# Antibody Fv edits against proteasome assembly chaperone 3

The target is proteasome assembly chaperone 3 from Debaryomycetaceae.

Target sequence: MTHLIEEININGIDYTIVITFNSKAHSKAPMSIYINQQGNQEMGDYIYTISSYSTYLNNSTNNDQIKSLNQLLVKKFNVPIFLNISGDIGTTSNVELFRSIVDLVEHSKSN

Starting Fv, numbered sequentially along each chain: VH: QVQLQESGPGLVEPSGTLSLTCAVSGGSKEYQRGWTWVRQTPGTGLEWIGEISYSGFTYYNPSLKSRVTISVDKSKNQFSLKLSSVIAADTAAYYCARSKSLSSPLAYWGQGTLVTVSS VL: DIQMTQSPSSLSASVGDRVSITCRASQNIRRNLNWYQQKPGKAPKLLINAASKLQSGVPSRVSGSGSGTDFTLTISSLQSEDFATYYCQQGFNYTWTFGQGTKVEIK

Modelled complex:
């Protein structure tokens, strides 16, 4: 299992991103992705997505942005994904978060 | 440590294409945000041109975006800049640079190369 | 575009002086402000990120402060190696912009 921990700044907001995945070729094991706005201690929103179907494990913000992001990630990585976001992703777009996660995973696989 | 070195023609004719390559050597396997081009003139100072991310996402200065292409060849550890339809105002020192982390200041810089646009 | 305005454009100082350079952003950029030092014929060197975080190898006499729109770089006791041009740069969005620079000259 590969375990990534990185800090990023998107549109002036500092996040910690934790990604756990199986780096073996053709693995179908689920990914786990945690995005934390630094300083936030709440559990936040937590979603599981497989194919195009999503189930909330926690929905504290009543916000569909996390579902849309996880659908993009599942389509990109072609495995089920647990996504947890703690904090306010506010004006940060799903595209910016998606690109950051893709860069981190692809960089880790080539190193 | 990471080292960057710009290369390419120092003289470009008006309306032609400025083409530079940055070779990256040394350093570690740590994640770095992406590959960046910056230019500098006495009149305009430092100007960010754009960046390409590890996965190939590009970000360009809006004032230049219609003329700019940044690309990376990860197998050669090189990235490039093409600026089309150049004019005298594009005469500048061109720097390649990289950030150390996703928190994004430019920690690694090349020594710079002067490109002159003249007929 | 976020415009960055530095003040002063230049200053003259002696070794041992305390100097301060200000940088003002045209909008709130929180703490997303970086400082660079550039000596003639050299590339810029990163000194400070996130308004106040010193880079490795930067002497403790160099400091940064501020948030929002107003930021300051301070050198508490100027040394001979500090004579250079200093630039601020906003890292708030993907269209990065630099201040016009402040030249610190020997008196």

All structures and effects described here are computed predictions, not experimental measurements.

## Step 1

Heavy-chain R33→I + light-chain N93→Y comes out far behind the starting design in the prediction. The original residues, in CDR-H1 and CDR-L3, only graze target D103 and N11, respectively. The variant has no reliable pose, so the cost cannot be traced to either loss of a polar side chain. The starting design remains the baseline.

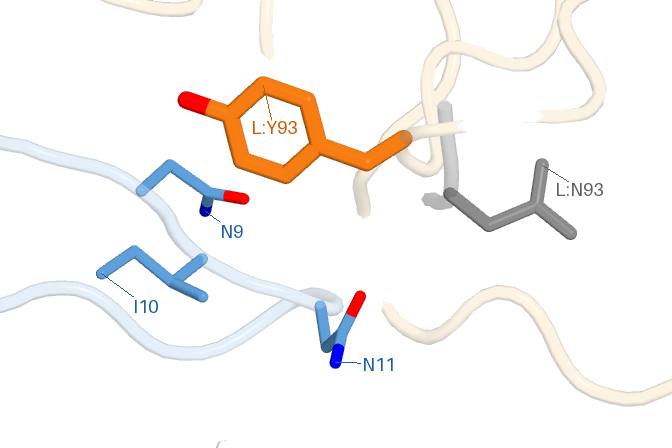
Light-chain N93→Y, overlaid on the earlier pose near target N9, I10 and N11, with the old side chain gray, the new one orange and target residues blue. Each close-up shows one of several predicted models, with close polar atoms joined by dashes; some don't hold up in repeat predictions, and the text doesn't count them.

## Step 2

With light-chain T95→P, the Fv is more likely to bind, by the model, and the edit is kept. Neither residue at this CDR-L3 position makes a stable target contact. Elsewhere, heavy-chain R33 gains a hydrogen bond to the target N9 backbone, and heavy-chain Y59 packs against and hydrogen-bonds to target E96. Proline restricts the backbone and may help indirectly by settling the loop.

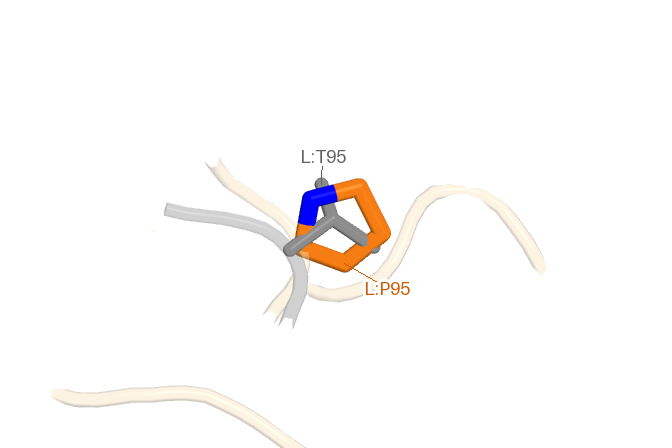
Light-chain T95→P, with no target residue near enough to draw.

## Step 3

Heavy-chain S103→T makes binding much less likely, by the model, and is discarded. This CDR-H3 serine brushes target N9 and D14, whereas threonine packs against N9. Heavy-chain R33 loses its bond to the N9 backbone. Light-chain R30 leaves target I13 and takes over from light-chain N32 in bonding to the target G12 backbone. The added methyl group may crowd a closely fitted site.

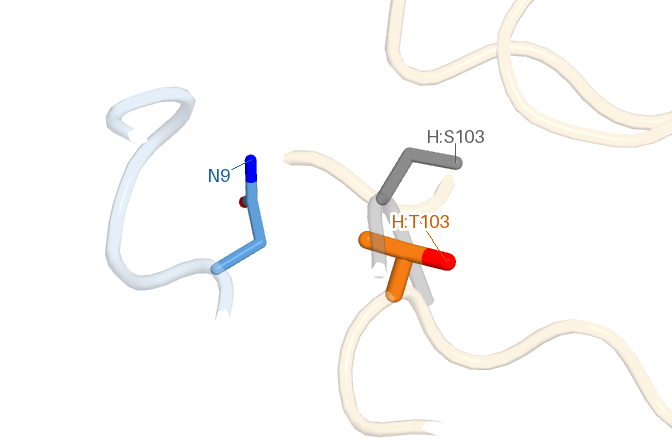
Heavy-chain S103→T beside target N9.

## Step 4

Heavy-chain K29→R + Y31→F is level with the baseline in the prediction and is not kept. In CDR-H1, arginine preserves the backbone hydrogen bond to target H107. Phenylalanine still packs on target D103, L104 and H107, but lacks tyrosine's contact with I8 and hydrogen bond to D103. The ring therefore seems to matter more than its hydroxyl.

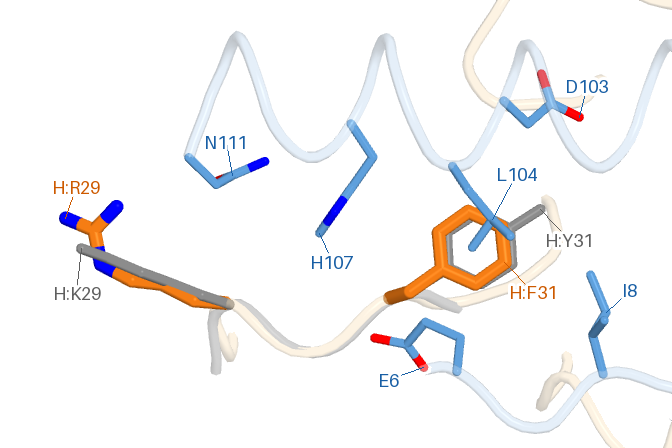
Heavy-chain K29→R + Y31→F with target E6, I8, D103, L104, H107 and N111.

## Step 5

Heavy-chain Q32→F + L106→F comes out ahead in the prediction and becomes the baseline. Glutamine had no persistent contact, whereas F32 in CDR-H1 packs on target H107, a plausible partner for an aromatic ring. Position 106 in CDR-H3 stays off the target with either residue. Heavy-chain S101 gains a bond to the target N9 backbone, and heavy-chain Y31 reaches target E6 while losing its bond to D103. The contributions of the two edits cannot be separated.

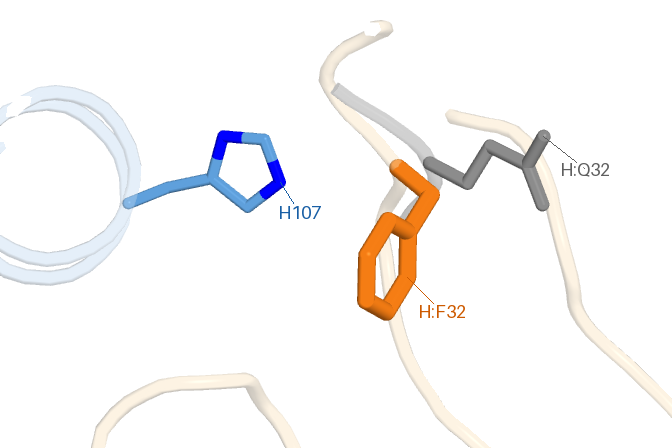
Heavy-chain Q32→F beside target H107.

## Step 6

By the model, heavy-chain Y54→R + S55→W is far less likely to bind, and the baseline stands. In CDR-H2, Y54 packs on target E106, H107 and S110 and hydrogen-bonds to S110, while S55 bonds to target D103 through both backbone and side chain. No dependable pose emerges for the variant. Losing the tyrosine ring, forcing tryptophan into a small site, or both could be responsible.

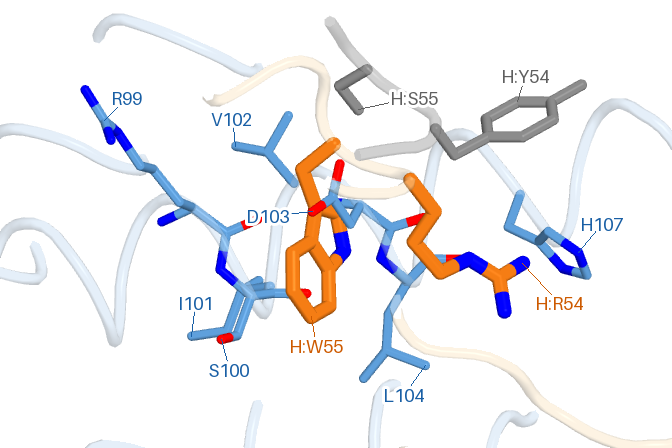
Heavy-chain Y54→R + S55→W, overlaid on the earlier pose with target R99 to L104 and H107.

## Step 7

The prediction puts heavy-chain S104→T + light-chain F92→Y ahead, and both edits are carried forward. Heavy-chain S104 in CDR-H3 skims target N9, and threonine makes no lasting contact. Light-chain Y92 keeps the packing and backbone-to-backbone hydrogen bond that phenylalanine made with target G12. Heavy-chain Y31 shifts from target I8 and D103 toward S108 and N111, and heavy-chain L102 gains target E6. The edited residues add no contacts, so the benefit may lie in this repositioning.

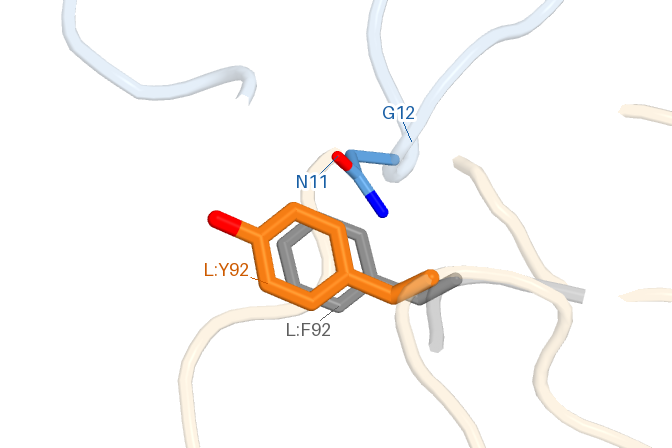
Light-chain F92→Y with target N11 and G12.

## Step 8

Heavy-chain Y31→H + S103→R falls far behind in the prediction and is dropped. Y31 packs on target E6, L104, H107, S108 and N111, but the smaller, more polar histidine holds none of them. Arginine exchanges serine's bond to the target E7 backbone for a salt bridge with target E96. Heavy-chain K29, E30 and R33 also lose hydrogen bonds. The new charge pair apparently cannot offset this disruption, although neither edit is isolated.

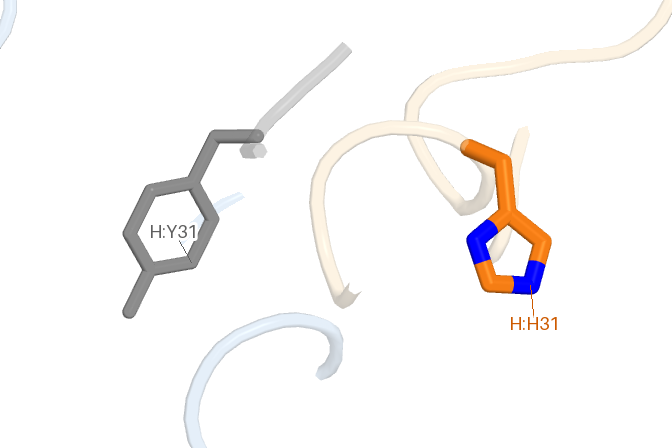
Heavy-chain Y31→H, with the old binder overlaid on the new pose and no target residue near enough to draw.

## Step 9

Heavy-chain E30→S leaves the modelled likelihood of binding essentially unchanged and is not adopted. Serine keeps the backbone bond to target H107 and adds one to N111, while neighboring heavy-chain K29 trades its own N111 bond for packing. Position 30 appears to work through its backbone, with no need for a charge.

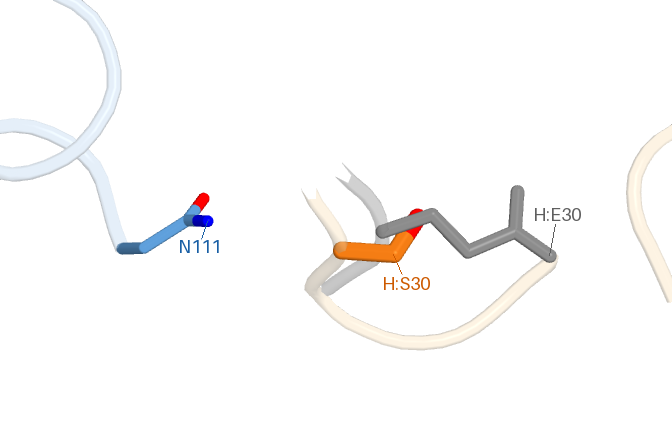
Heavy-chain E30→S near target N111.

## Step 10

With heavy-chain F57→V, the Fv is much less likely to bind, by the model, so phenylalanine stays. Its CDR-H2 ring lies across R99, V102 and D103 of the target helix, while valine reaches only R99. Heavy-chain S55 also loses packing on target D103. Valine is hydrophobic but probably too short to cover this surface.

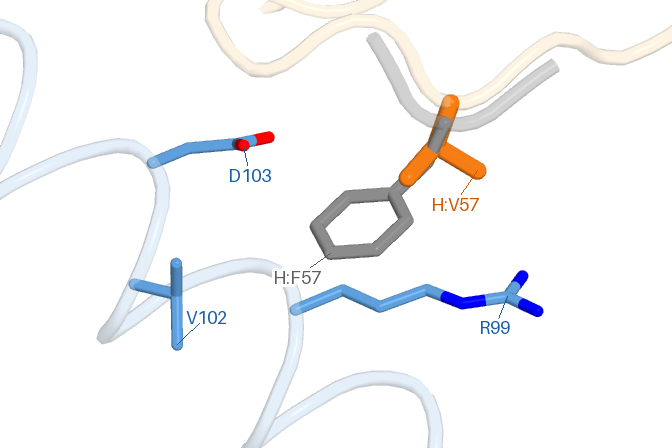
Heavy-chain F57→V with target R99, V102 and D103.

## Step 11

Heavy-chain Y31→I comes out behind the baseline in the prediction and is set aside. Isoleucine retains target E6, L104 and H107 but misses S108 and N111. Together with the tolerated phenylalanine in step 4, this suggests that a large aromatic ring fills the site better than a branched aliphatic group.

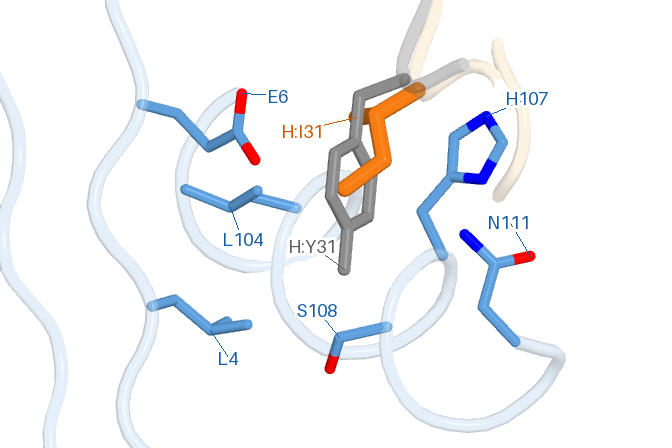
Heavy-chain Y31→I with target L4, E6, L104, H107, S108 and N111.

## Step 12

The prediction shows a near tie for heavy-chain E30→T, and the baseline is retained. The backbone bond to target H107 persists, and heavy-chain K29 again switches from bonding to packing at target N111. As with serine, the side chain seems to matter little.

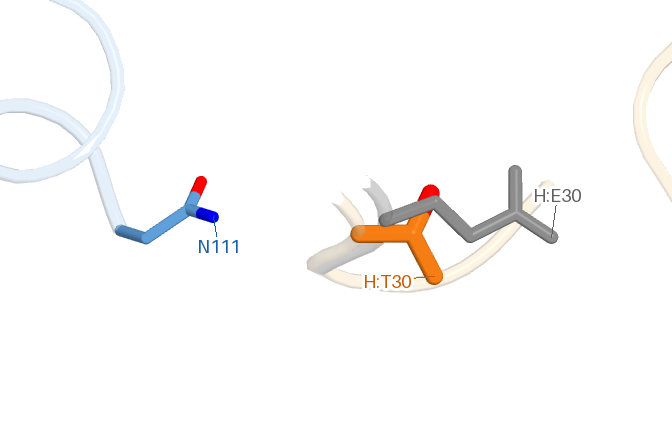
Heavy-chain E30→T near target N111.

## Step 13

Heavy-chain Y54→V + S55→T ends far behind in the prediction and is discarded. The baseline pair covers target D103, E106 and H107 and hydrogen-bonds to D103 and S110, but the variant cannot be placed with confidence. Threonine keeps a hydroxyl, which points toward the missing tyrosine, though branching at position 55 could also interfere.

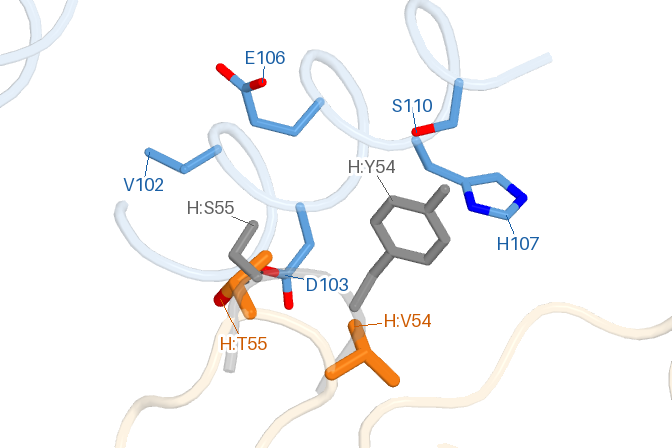
Heavy-chain Y54→V + S55→T with target V102, D103, E106, H107 and S110.

## Step 14

Heavy-chain S55→A is about as likely to bind as the baseline, by the model, and is not kept. Alanine gives up the side-chain bond to target D103, retains the backbone bond, and packs on target V102, D103 and E106. Small size appears more important here than the hydroxyl.

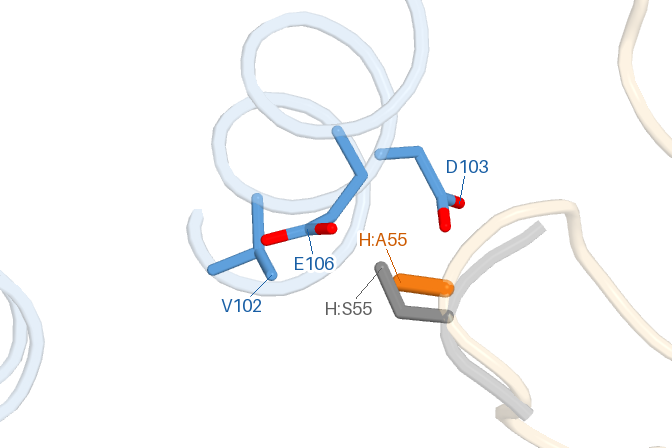
Heavy-chain S55→A with target V102, D103 and E106.

## Step 15

By the model, heavy-chain Y31→D + Y54→T is much less likely to bind, and it is rejected. Both tyrosines pack on target H107 and nearby helix residues, and without them no credible pose is found. Lost aromatic surface is a likely cause, and aspartate may also be repelled by target E6.

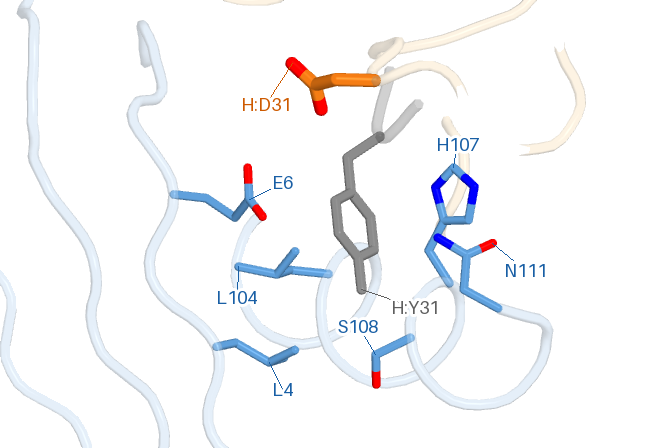
Heavy-chain Y31→D, overlaid on the earlier pose with target L4, E6, L104, H107, S108 and N111.

## Step 16

Heavy-chain Y59→H makes no clear difference in the prediction, so the baseline holds. This CDR-H2 tyrosine packs on target E96 and hydrogen-bonds to E96 and R99. Histidine keeps only the E96 bond, suggesting that a smaller polar ring suffices.

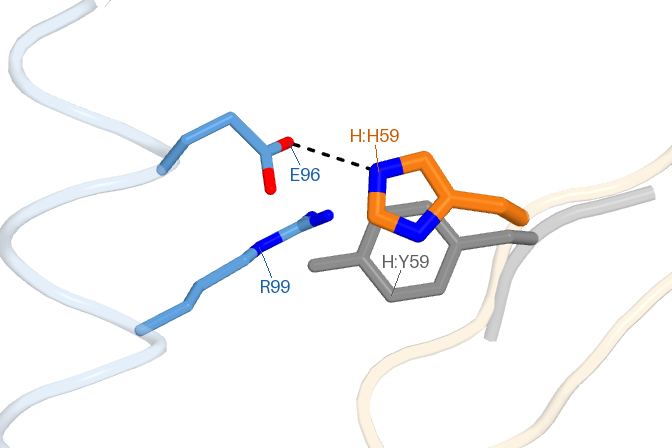
Heavy-chain Y59→H with target E96 and R99.

## Step 17

Light-chain R30→Y comes out roughly even in the prediction and is not adopted. The CDR-L1 arginine packs on target I13, whereas tyrosine finds no stable contact. Heavy-chain R33 also loses its bond to the target N9 backbone. Both contacts appear dispensable, so their loss probably does not explain step 3 on its own.

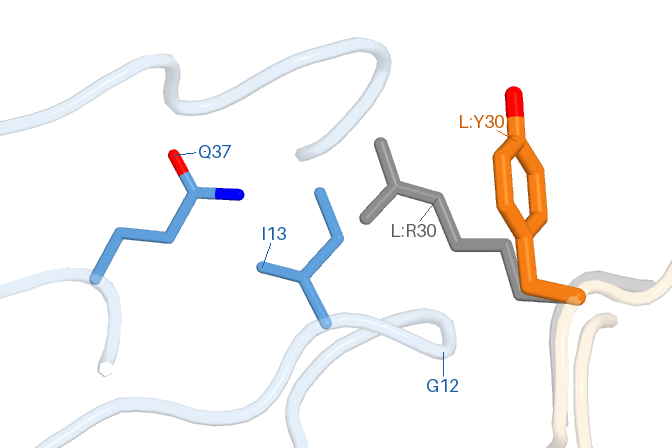
Light-chain R30→Y with target G12, I13 and Q37.

## Step 18

Heavy-chain A107→E leaves the Fv less likely to bind, by the model, and alanine is retained. Neither residue at this CDR-H3 position holds a target contact. Heavy-chain Y31 moves from target S108 and N111 toward I8, and heavy-chain L102 moves from target E6 to E7 and D14. The larger, charged side chain may reshape the loop, but the contacts do not establish a cause.

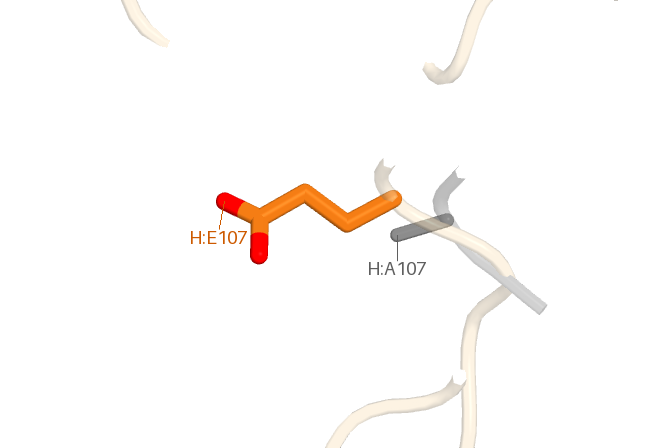
Heavy-chain A107→E, with no target residue near enough to draw.

## Final design and target preferences

The best design is the step 7 baseline, carrying heavy-chain Q32→F + S104→T + L106→F and light-chain F92→Y + T95→P. It comes out far ahead of the starting design in the prediction, with a confidently modelled interface.

Final Fv: VH: QVQLQESGPGLVEPSGTLSLTCAVSGGSKEYFRGWTWVRQTPGTGLEWIGEISYSGFTYYNPSLKSRVTISVDKSKNQFSLKLSSVIAADTAAYYCARSKSLSTPFAYWGQGTLVTVSS VL: DIQMTQSPSSLSASVGDRVSITCRASQNIRRNLNWYQQKPGKAPKLLINAASKLQSGVPSRVSGSGSGTDFTLTISSLQSEDFATYYCQQGYNYPWTFGQGTKVEIK

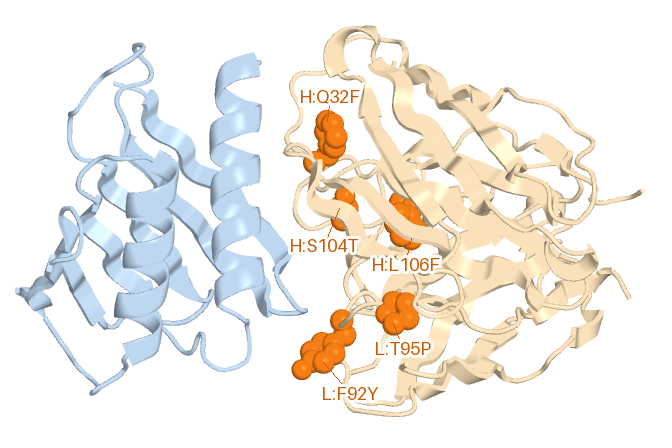
The final complex, with the target pale blue, the binder pale orange and side chains that differ from the start as orange spheres.

The predictions favor aromatic coverage of the target helix. Heavy-chain Y31, F32 and Y54 gather around target H107, and heavy-chain F57 spans target R99, V102 and D103. Heavy-chain position 55 suits serine or alanine, with a backbone bond to target D103. Position 59 accepts tyrosine or histidine opposite target E96, and position 30 tolerates glutamate, serine or threonine.

Along target E6 to G12, the favored design relies on close packing and backbone hydrogen bonds from heavy-chain R33, L102 and S103 and light-chain N32 and Y92. Light-chain P95 appears to help without touching the target.

The predictions disfavor smaller side chains at heavy-chain positions 31 and 57, anything larger than serine at 103, and glutamate at 107. They also argue for keeping heavy-chain Y54 and R33, although these were replaced only alongside other edits.